# Nanobody design against RusA

A leucine flanked by two glycines sits in a loop of the crossover junction endodeoxyribonuclease RusA from Gammaproteobacteria, the target here. The surface around it includes the N-terminal strand, neighbouring strands with charged side chains, and one face of a helix.

Target sequence: MYRLVLPFPPSNNTYYRHVDNKVVLSKKGRLYKADVAKVLESYGYARLMIDKPVICRLELYRPDKKKKWDSDNYFKGVYDSLSHAGFWVDDHLVVESQARKMEPDGLGRVVVNVDYDMGNTF

Starting nanobody sequence: QVQLVESGGGLVQAGGSLRLSCAASGSTSNIELMGWYRQAPGKQRELVAVIISRVYGLYADSVEGRSTISSDNAKNTVYLQLSSLKPEDTAVYYCNALVAKSVRSTEEYDYWGQGTQVTVSS

Modelled complex:
């Protein structure tokens, strides 16, 4: 099992940009991806390359006091960034995703908890 | 079970610079966030800067652009470099560490140093 503290992610709508009929990585998305890679190097999890099914839980601490927001809009930025940093082989390995709104405390961040899936092993 | 000791405070002229240090001892392996808060007389304690995973700094608006937070993992020490100091930066500066209770915990232990005085004269 793994526990990571990352910078608060851009939303899916901010991580990507829509240009006509294309979906491309935004400037904020590129910056976030790079920041996550640096953080994973400090944890020693860069190129860990998990290759087994996992359950991923996000604890979202907003940097602001915004009250109306959708907790499920933050998975793609986090998962894409973790894949790029070499944490897991591919985020299709995530068989269960949970996001929880946490009480803001002024420290915008996401806590990522990753456990191996024990579901159908017996 | 974490002790935090601040140093580097003192009297400085407006426009000057100061480097604060916070040395951590005890059970330091589970520290997720370290940072600095400050409290001026008659005011509430406020965030100054925090470092995620010893590499990614987050800054309050009041010090962004004139502060740098960094860490030296070998010494278990976090530094706050302040430049372009203003009289309104006068405060007691406290080191803080957030330590996860467990891998799955939504709660953290909150450790504080005794503080170091920074006084900025005009």

All structures and binding changes here are computed, reflecting how a model judges each variant's interface, and none is measured. Residues are numbered sequentially along each chain, with no antibody numbering scheme. Edits are always in the binder, and each round is compared with the working design, the best one so far.

1. The first round applies L33P/I52R/V103R, an edit in each CDR. The starting nanobody has no reliable placement on the target, so the old residues have no known partners. Predicted binding is reduced. The variant cannot be placed reliably either, which leaves no contacts to explain the result, and the start remains the working design.

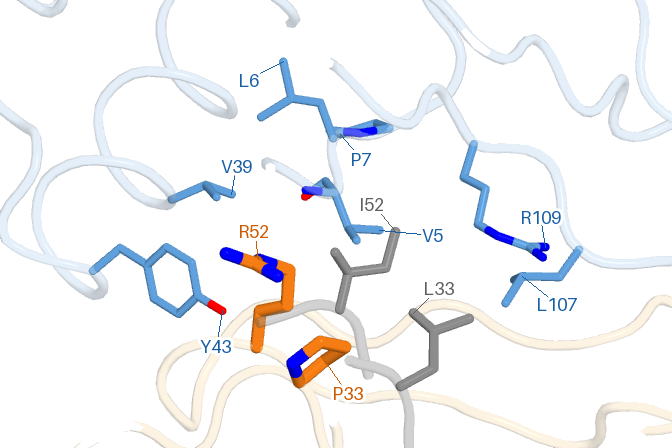
Binder edits I52R and L33P with target V5, L6, P7, V39, Y43, L107 and R109, showing old side chains in gray, new ones in orange and target residues in blue. Only one of the repeated predictions is pictured each time, with dashes for its possible hydrogen bonds; the text follows the consensus of the predictions, so the two can differ.

2. E32Y/L33E/S102K moves a negative charge one position along CDR1, adds an aromatic ring beside it and puts a lysine in CDR3. Again, the old residues have no established contacts. The variant is predicted to bind worse. Its position on the target stays uncertain, so no structural cause can be given, and the edits are dropped.

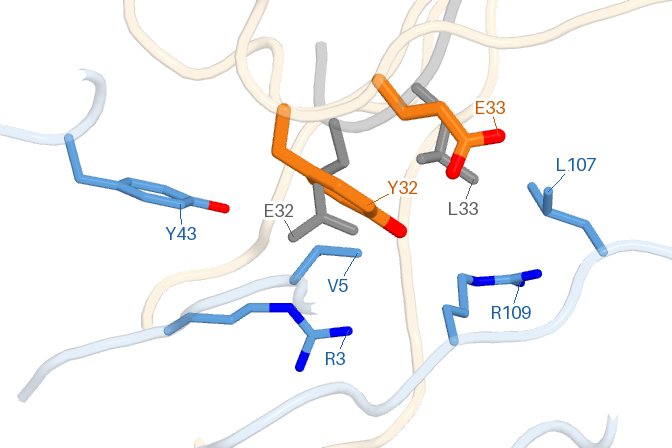
Binder edits E32Y and L33E with target R3, V5, Y43, L107 and R109.

3. L33I/Y56V/V103I puts a β-branched hydrophobic residue in each CDR, at positions that still have no known partners. Predicted affinity is far higher, and this becomes the working design. The nanobody now takes a well-defined position: its I33 rests against target V5 and L107, its V56 lies on target P7 and D35, and its I103 grazes target M1 and R3. Compact aliphatic side chains plausibly suit the nonpolar patch formed by the target's V5, P7 and L107, although the gain cannot be assigned to any one edit.

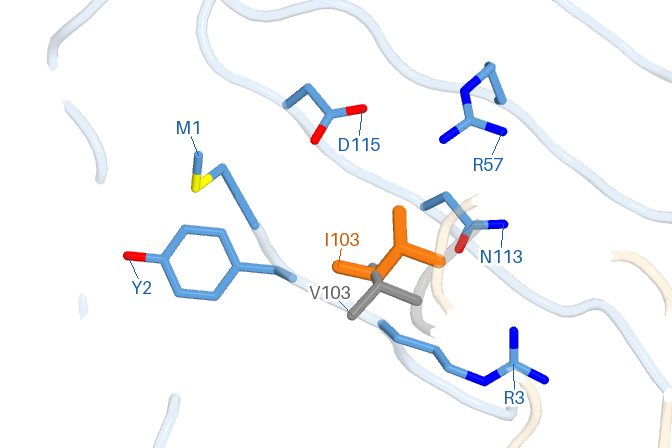
Binder edit V103I with target M1, Y2, R3, R57, N113 and D115.

4. L98I/K101R/T106A changes CDR3 alone. Binder L98 brushes target L107 and R109, binder K101 has no lasting partner, and binder T106 lies against target E59. The set is expected to reduce affinity and is not kept. I98 retains only a light touch on target L107, R101 finds no partner, and A106 scarcely reaches target E59, while binder I33 gains contact with target R109. Removing a hydroxyl next to the glutamate may contribute, but that edit is not tested alone.

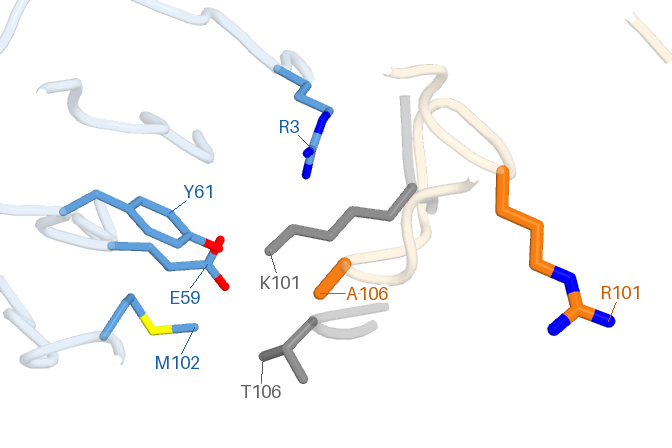
Binder edits T106A and K101R with target R3, E59, Y61 and M102.

5. I33P/L58S replaces the binder isoleucine that sits on target V5 and L107, and a CDR2 leucine that just reaches target G108. Predicted binding is greatly reduced. The model can no longer place the nanobody with confidence, and the working design stands. Proline restricts the backbone and cannot fill the space as isoleucine does, so it is a reasonable suspect, though the serine also removes hydrophobic surface.

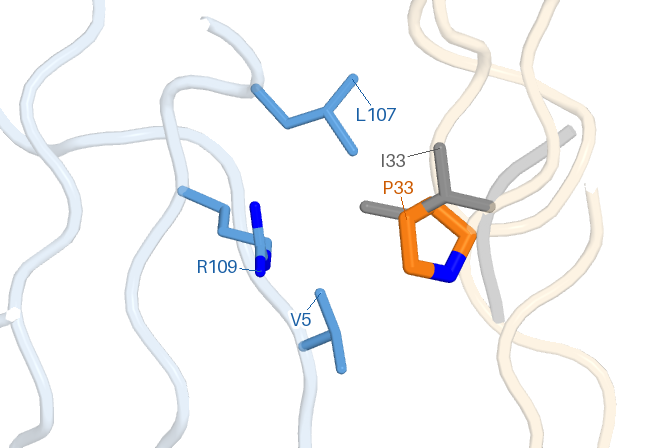
Binder edit I33P with target V5, L107 and R109.

6. L98D introduces an acid where the binder's leucine lightly contacts target L107 and R109. This single edit is predicted to be very harmful and is discarded. The defined binding position is lost altogether. Although an aspartate might seem a good partner for the arginine, its short side chain would probably hold a negative charge against the target's L107 and near its D105.

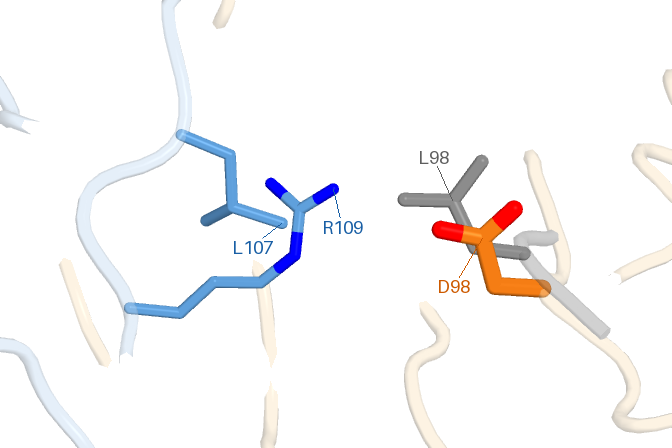
Binder edit L98D with target L107 and R109.

7. In V55A/L98F/E108D, the binder residues replaced are V55, which lies along target helix residues K38, V39 and S42; L98, at the edge of target L107 and R109; and E108, which forms a salt bridge with target R109. Predicted binding is essentially unchanged, and the working design stays. A55 still meets target K38 and V39, but neither F98 nor D108 holds a stable contact. The lost interactions may be worth little in this design, or the edits may offset one another.

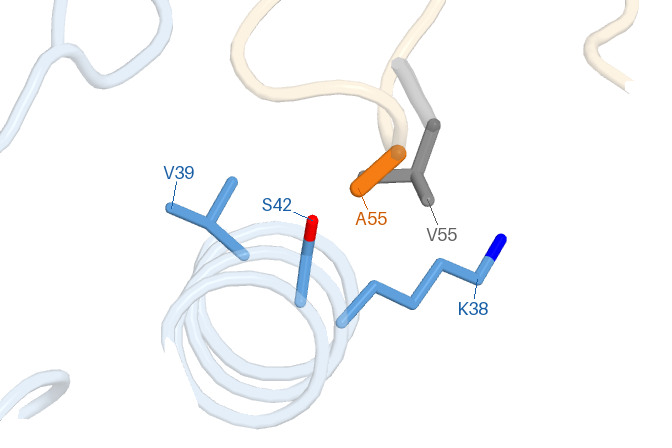
Binder edit V55A with target K38, V39 and S42.

8. L98K tries a positive charge in place of the same binder leucine, with its slight contacts to target L107 and R109. Predicted binding is improved, and the edit joins the working design. The lysine forms a salt bridge with target D105 and lies against L107 and R109, despite sharing the arginine's charge. Elsewhere, binder R104 pairs with target D115 and binder V56 leaves target P7. Lysine probably fits because its methylene chain can cover the leucine while its amine reaches the acid, which aspartate could not do.

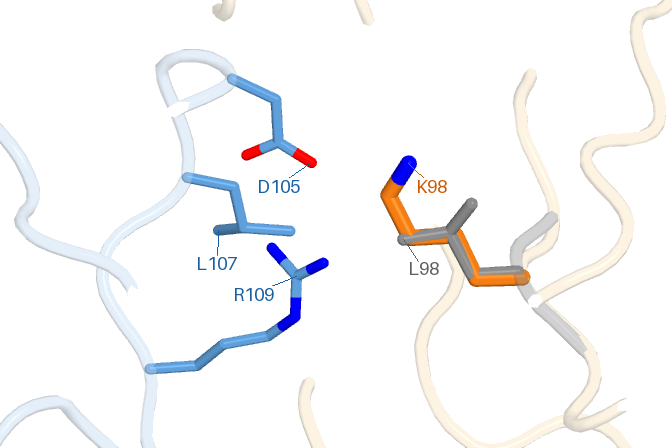
Binder edit L98K with target D105, L107 and R109.

9. The next round is L58W/I103G/E108K. Binder L58 skims target P7, L107 and G108, binder I103 rests on target M1, and binder E108 is paired with target R109. The variant is predicted to bind much worse and is set aside. None of the new residues keeps a steady contact. Binder E32 and A100 both come away from target R3, while framework Y37 meets target L107, suggesting that the nanobody has shifted. Added bulk, a deleted side chain and a reversed charge near an arginine could each be responsible.

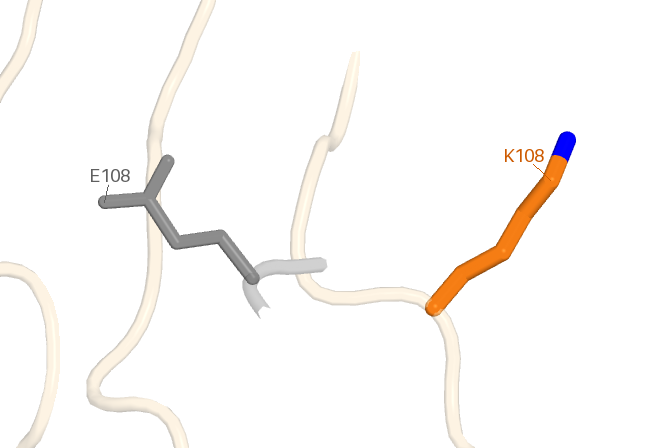
Binder edit E108K, with the previous binder laid onto the new pose and no target residue near enough to be drawn.

10. I33D/V50W alters two binder residues that meet target L107; I33 also contacts target V5 and R109. Predicted affinity is much lower, so neither edit is retained. W50 still lies on target L107 and binder V56 regains target P7, but D33 loses the leucine and only grazes target V5 and R109. A carboxylate on this nonpolar patch is a likely cost, although the tryptophan's bulk may matter too.

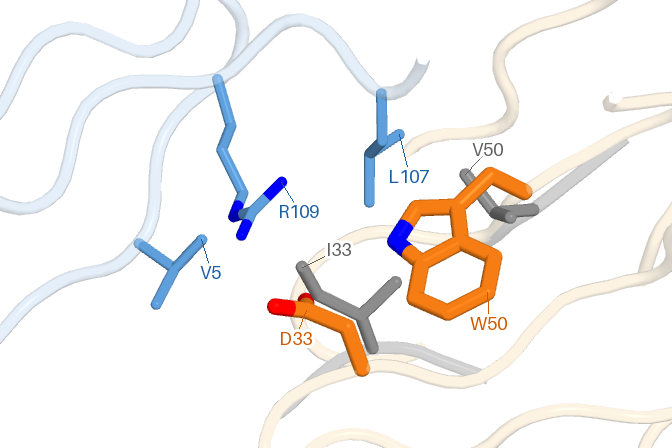
Binder edits I33D and V50W with target V5, L107 and R109.

11. E32Y/S53M exchanges two polar binder residues for larger, more hydrophobic ones. E32 contacts target V5 and forms a salt bridge with R3. S53 lies against target V39 and Y43, hydrogen bonds to Y43 and the V5 backbone, and uses its own backbone to bond to S42. The pair is predicted to be harmful and is dropped. Y32 keeps only target V5. M53 spreads over target V39, S42 and Y43, with the S42 hydrogen bond alone surviving. Binder V56 gains target V39, but other binder-to-target contacts go: I33 with V5, K98's bridge to D105, and A100 with R3. Losing the acidic partner for the target's R3 may be what loosens the interface.

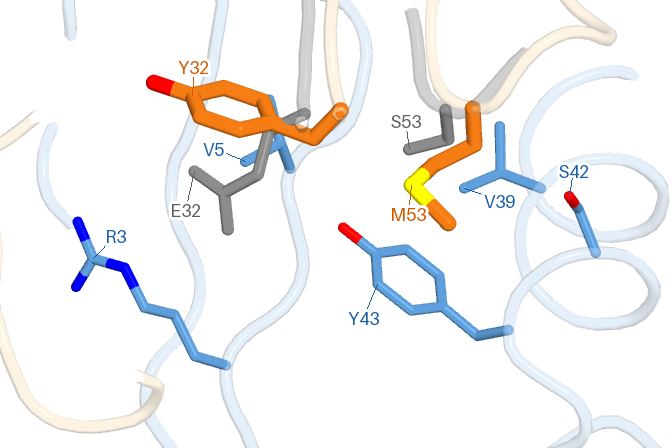
Binder edits S53M and E32Y with target R3, V5, V39, S42 and Y43.

12. R104V removes a binder arginine that lies on target M1 and forms a salt bridge with target D115. The edit is predicted to be harmless, with no clear benefit, and the working design keeps its arginine. Valine maintains the contact with target M1, so the salt bridge appears dispensable, as is common for charge pairs exposed to water.

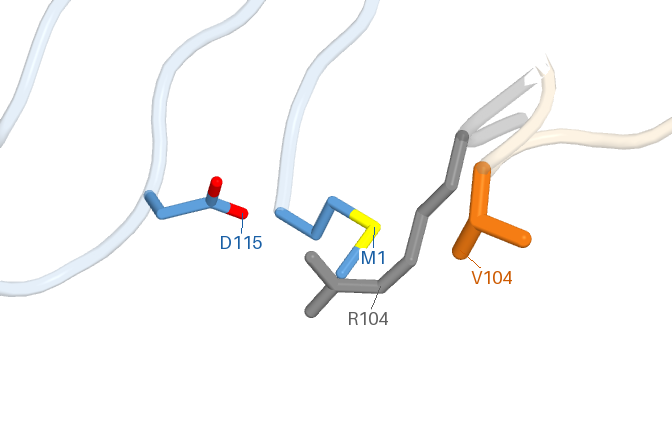
Binder edit R104V with target M1 and D115.

13. V55I/K98R/I103V makes conservative swaps at binder V55, on target K38, V39 and S42; at K98, which bridges to target D105 and lies on L107 and R109; and at I103, on target M1. Predicted binding is reduced, and the set is not carried forward. I55 and V103 keep the same partners, and binder V56 picks up target P7. R98 preserves the salt bridge and remains near the positive charge of target R109, but no longer rests on it or on L107. This hints that lysine's fit matters along with its charge, though the other swaps may share the cost.

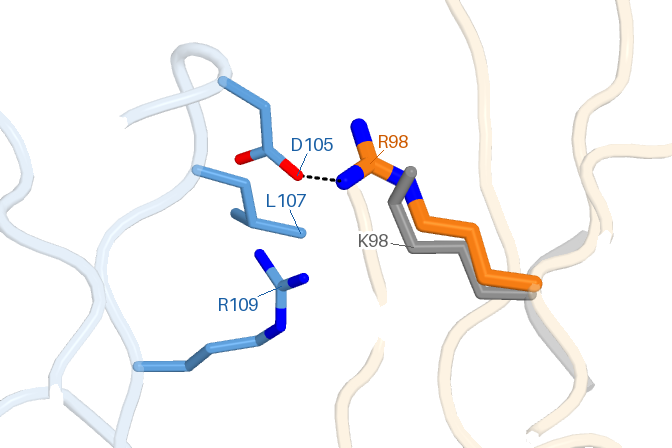
Binder edit K98R with target D105, L107 and R109.

14. S53K/T106S changes the binder serine that contacts target V39 and hydrogen bonds to V5, S42 and Y43, together with the threonine beside target E59. The pair is expected to enhance affinity greatly and enters the working design. K53 lies across target V39, S42 and Y43, keeping only the backbone hydrogen bond to S42, while S106 adds a hydrogen bond to target E59. Binder E32 now bonds to target Y43, binder I52 trades target V5 for V39, and binder V56 reaches target K38. Binder R104 loses its bridge to target D115. Methionine made the same contacts at position 53 in round 11, so these alone do not explain the gain. The new hydrogen bonds may help, but the two edits cannot be separated.

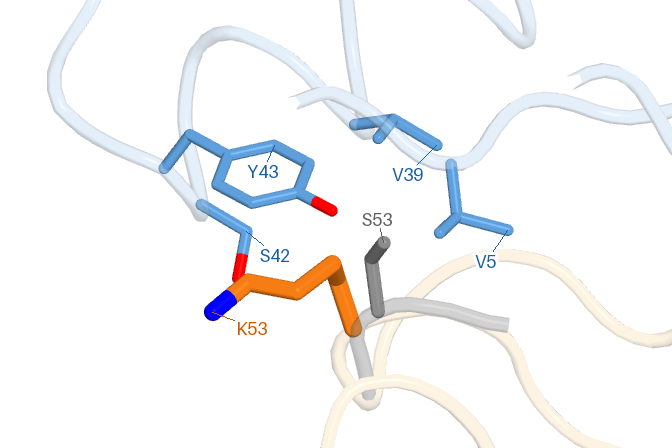
Binder edit S53K with target V5, V39, S42 and Y43.

15. I52Y/A100P enlarges the binder residue lying on target P7 and V39, and stiffens CDR3 where the alanine meets target R3. Predicted affinity is lower, and the working design is retained. Y52 contacts target L6 and P7 and hydrogen bonds to the backbone of target G108, but leaves V39. P100 stays on target R3, whereas binder E32 no longer rests against it. Binder E108 also moves away from the like charge of target D105. Either the ring or the stiffer loop could be the cause.

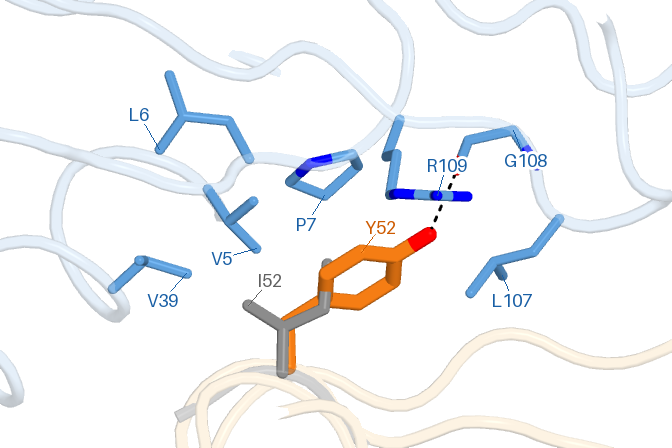
Binder edit I52Y, made together with A100P, with target V5, L6, P7, V39, L107, G108 and R109.

16. I52Y is tried by itself, again replacing the isoleucine on target P7 and V39. It is predicted to bind worse and is not kept. The tyrosine makes the same contacts as before, and binder E32 again loses its close fit against target R3, so these changes do not require the proline. The hydrogen bond to target G108 apparently fails to compensate for leaving V39 and disturbing CDR1.

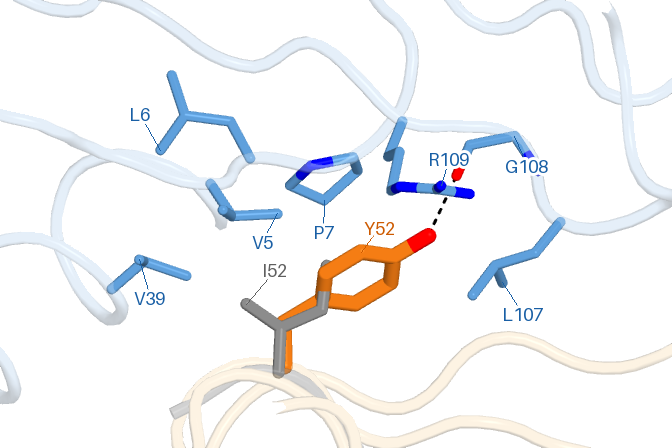
Binder edit I52Y alone, with target V5, L6, P7, V39, L107, G108 and R109.

The best design overall comes from round 14 and carries L33I/S53K/Y56V/L98K/V103I/T106S. It has a confidently modelled interface and is predicted to bind far better than the start.

Final nanobody sequence: QVQLVESGGGLVQAGGSLRLSCAASGSTSNIEIMGWYRQAPGKQRELVAVIIKRVVGLYADSVEGRSTISSDNAKNTVYLQLSSLKPEDTAVYYCNAKVAKSIRSSEEYDYWGQGTQVTVSS

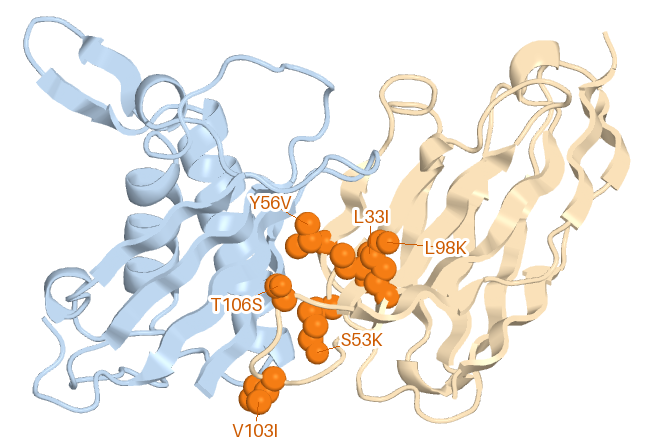
The whole final complex, with the target in pale blue, the binder in pale orange and side chains that differ from the start as orange spheres.

For this target, the predictions favor aliphatic side chains over the patch formed by its V5, P7, V39 and L107. In the final model, binder I33, L47 and V50 gather around target L107, binder I52 spans target P7 and V39, and binder L58 adds to the cover on P7. Binder K53, V55 and V56 lie along the target helix. Lysine is the preferred residue at binder position 98, where it stays on target L107 although its salt bridge to D105 is absent from the final model.

Around that patch, the favored design matches the target's charged residues with polar partners. Binder E32 pairs with target R3, binder E108 with target R3 and R109, and binder S106 with target E59, though none of these is tested alone. Binder position 104 accepts either arginine or valine.

The clearest things to avoid are aspartate at binder position 98 and tyrosine at 52, each predicted to be harmful by itself. On the weaker evidence of combined edits, the predictions also disfavor proline or an acid at 33, tyrosine at 32 and lysine at 108.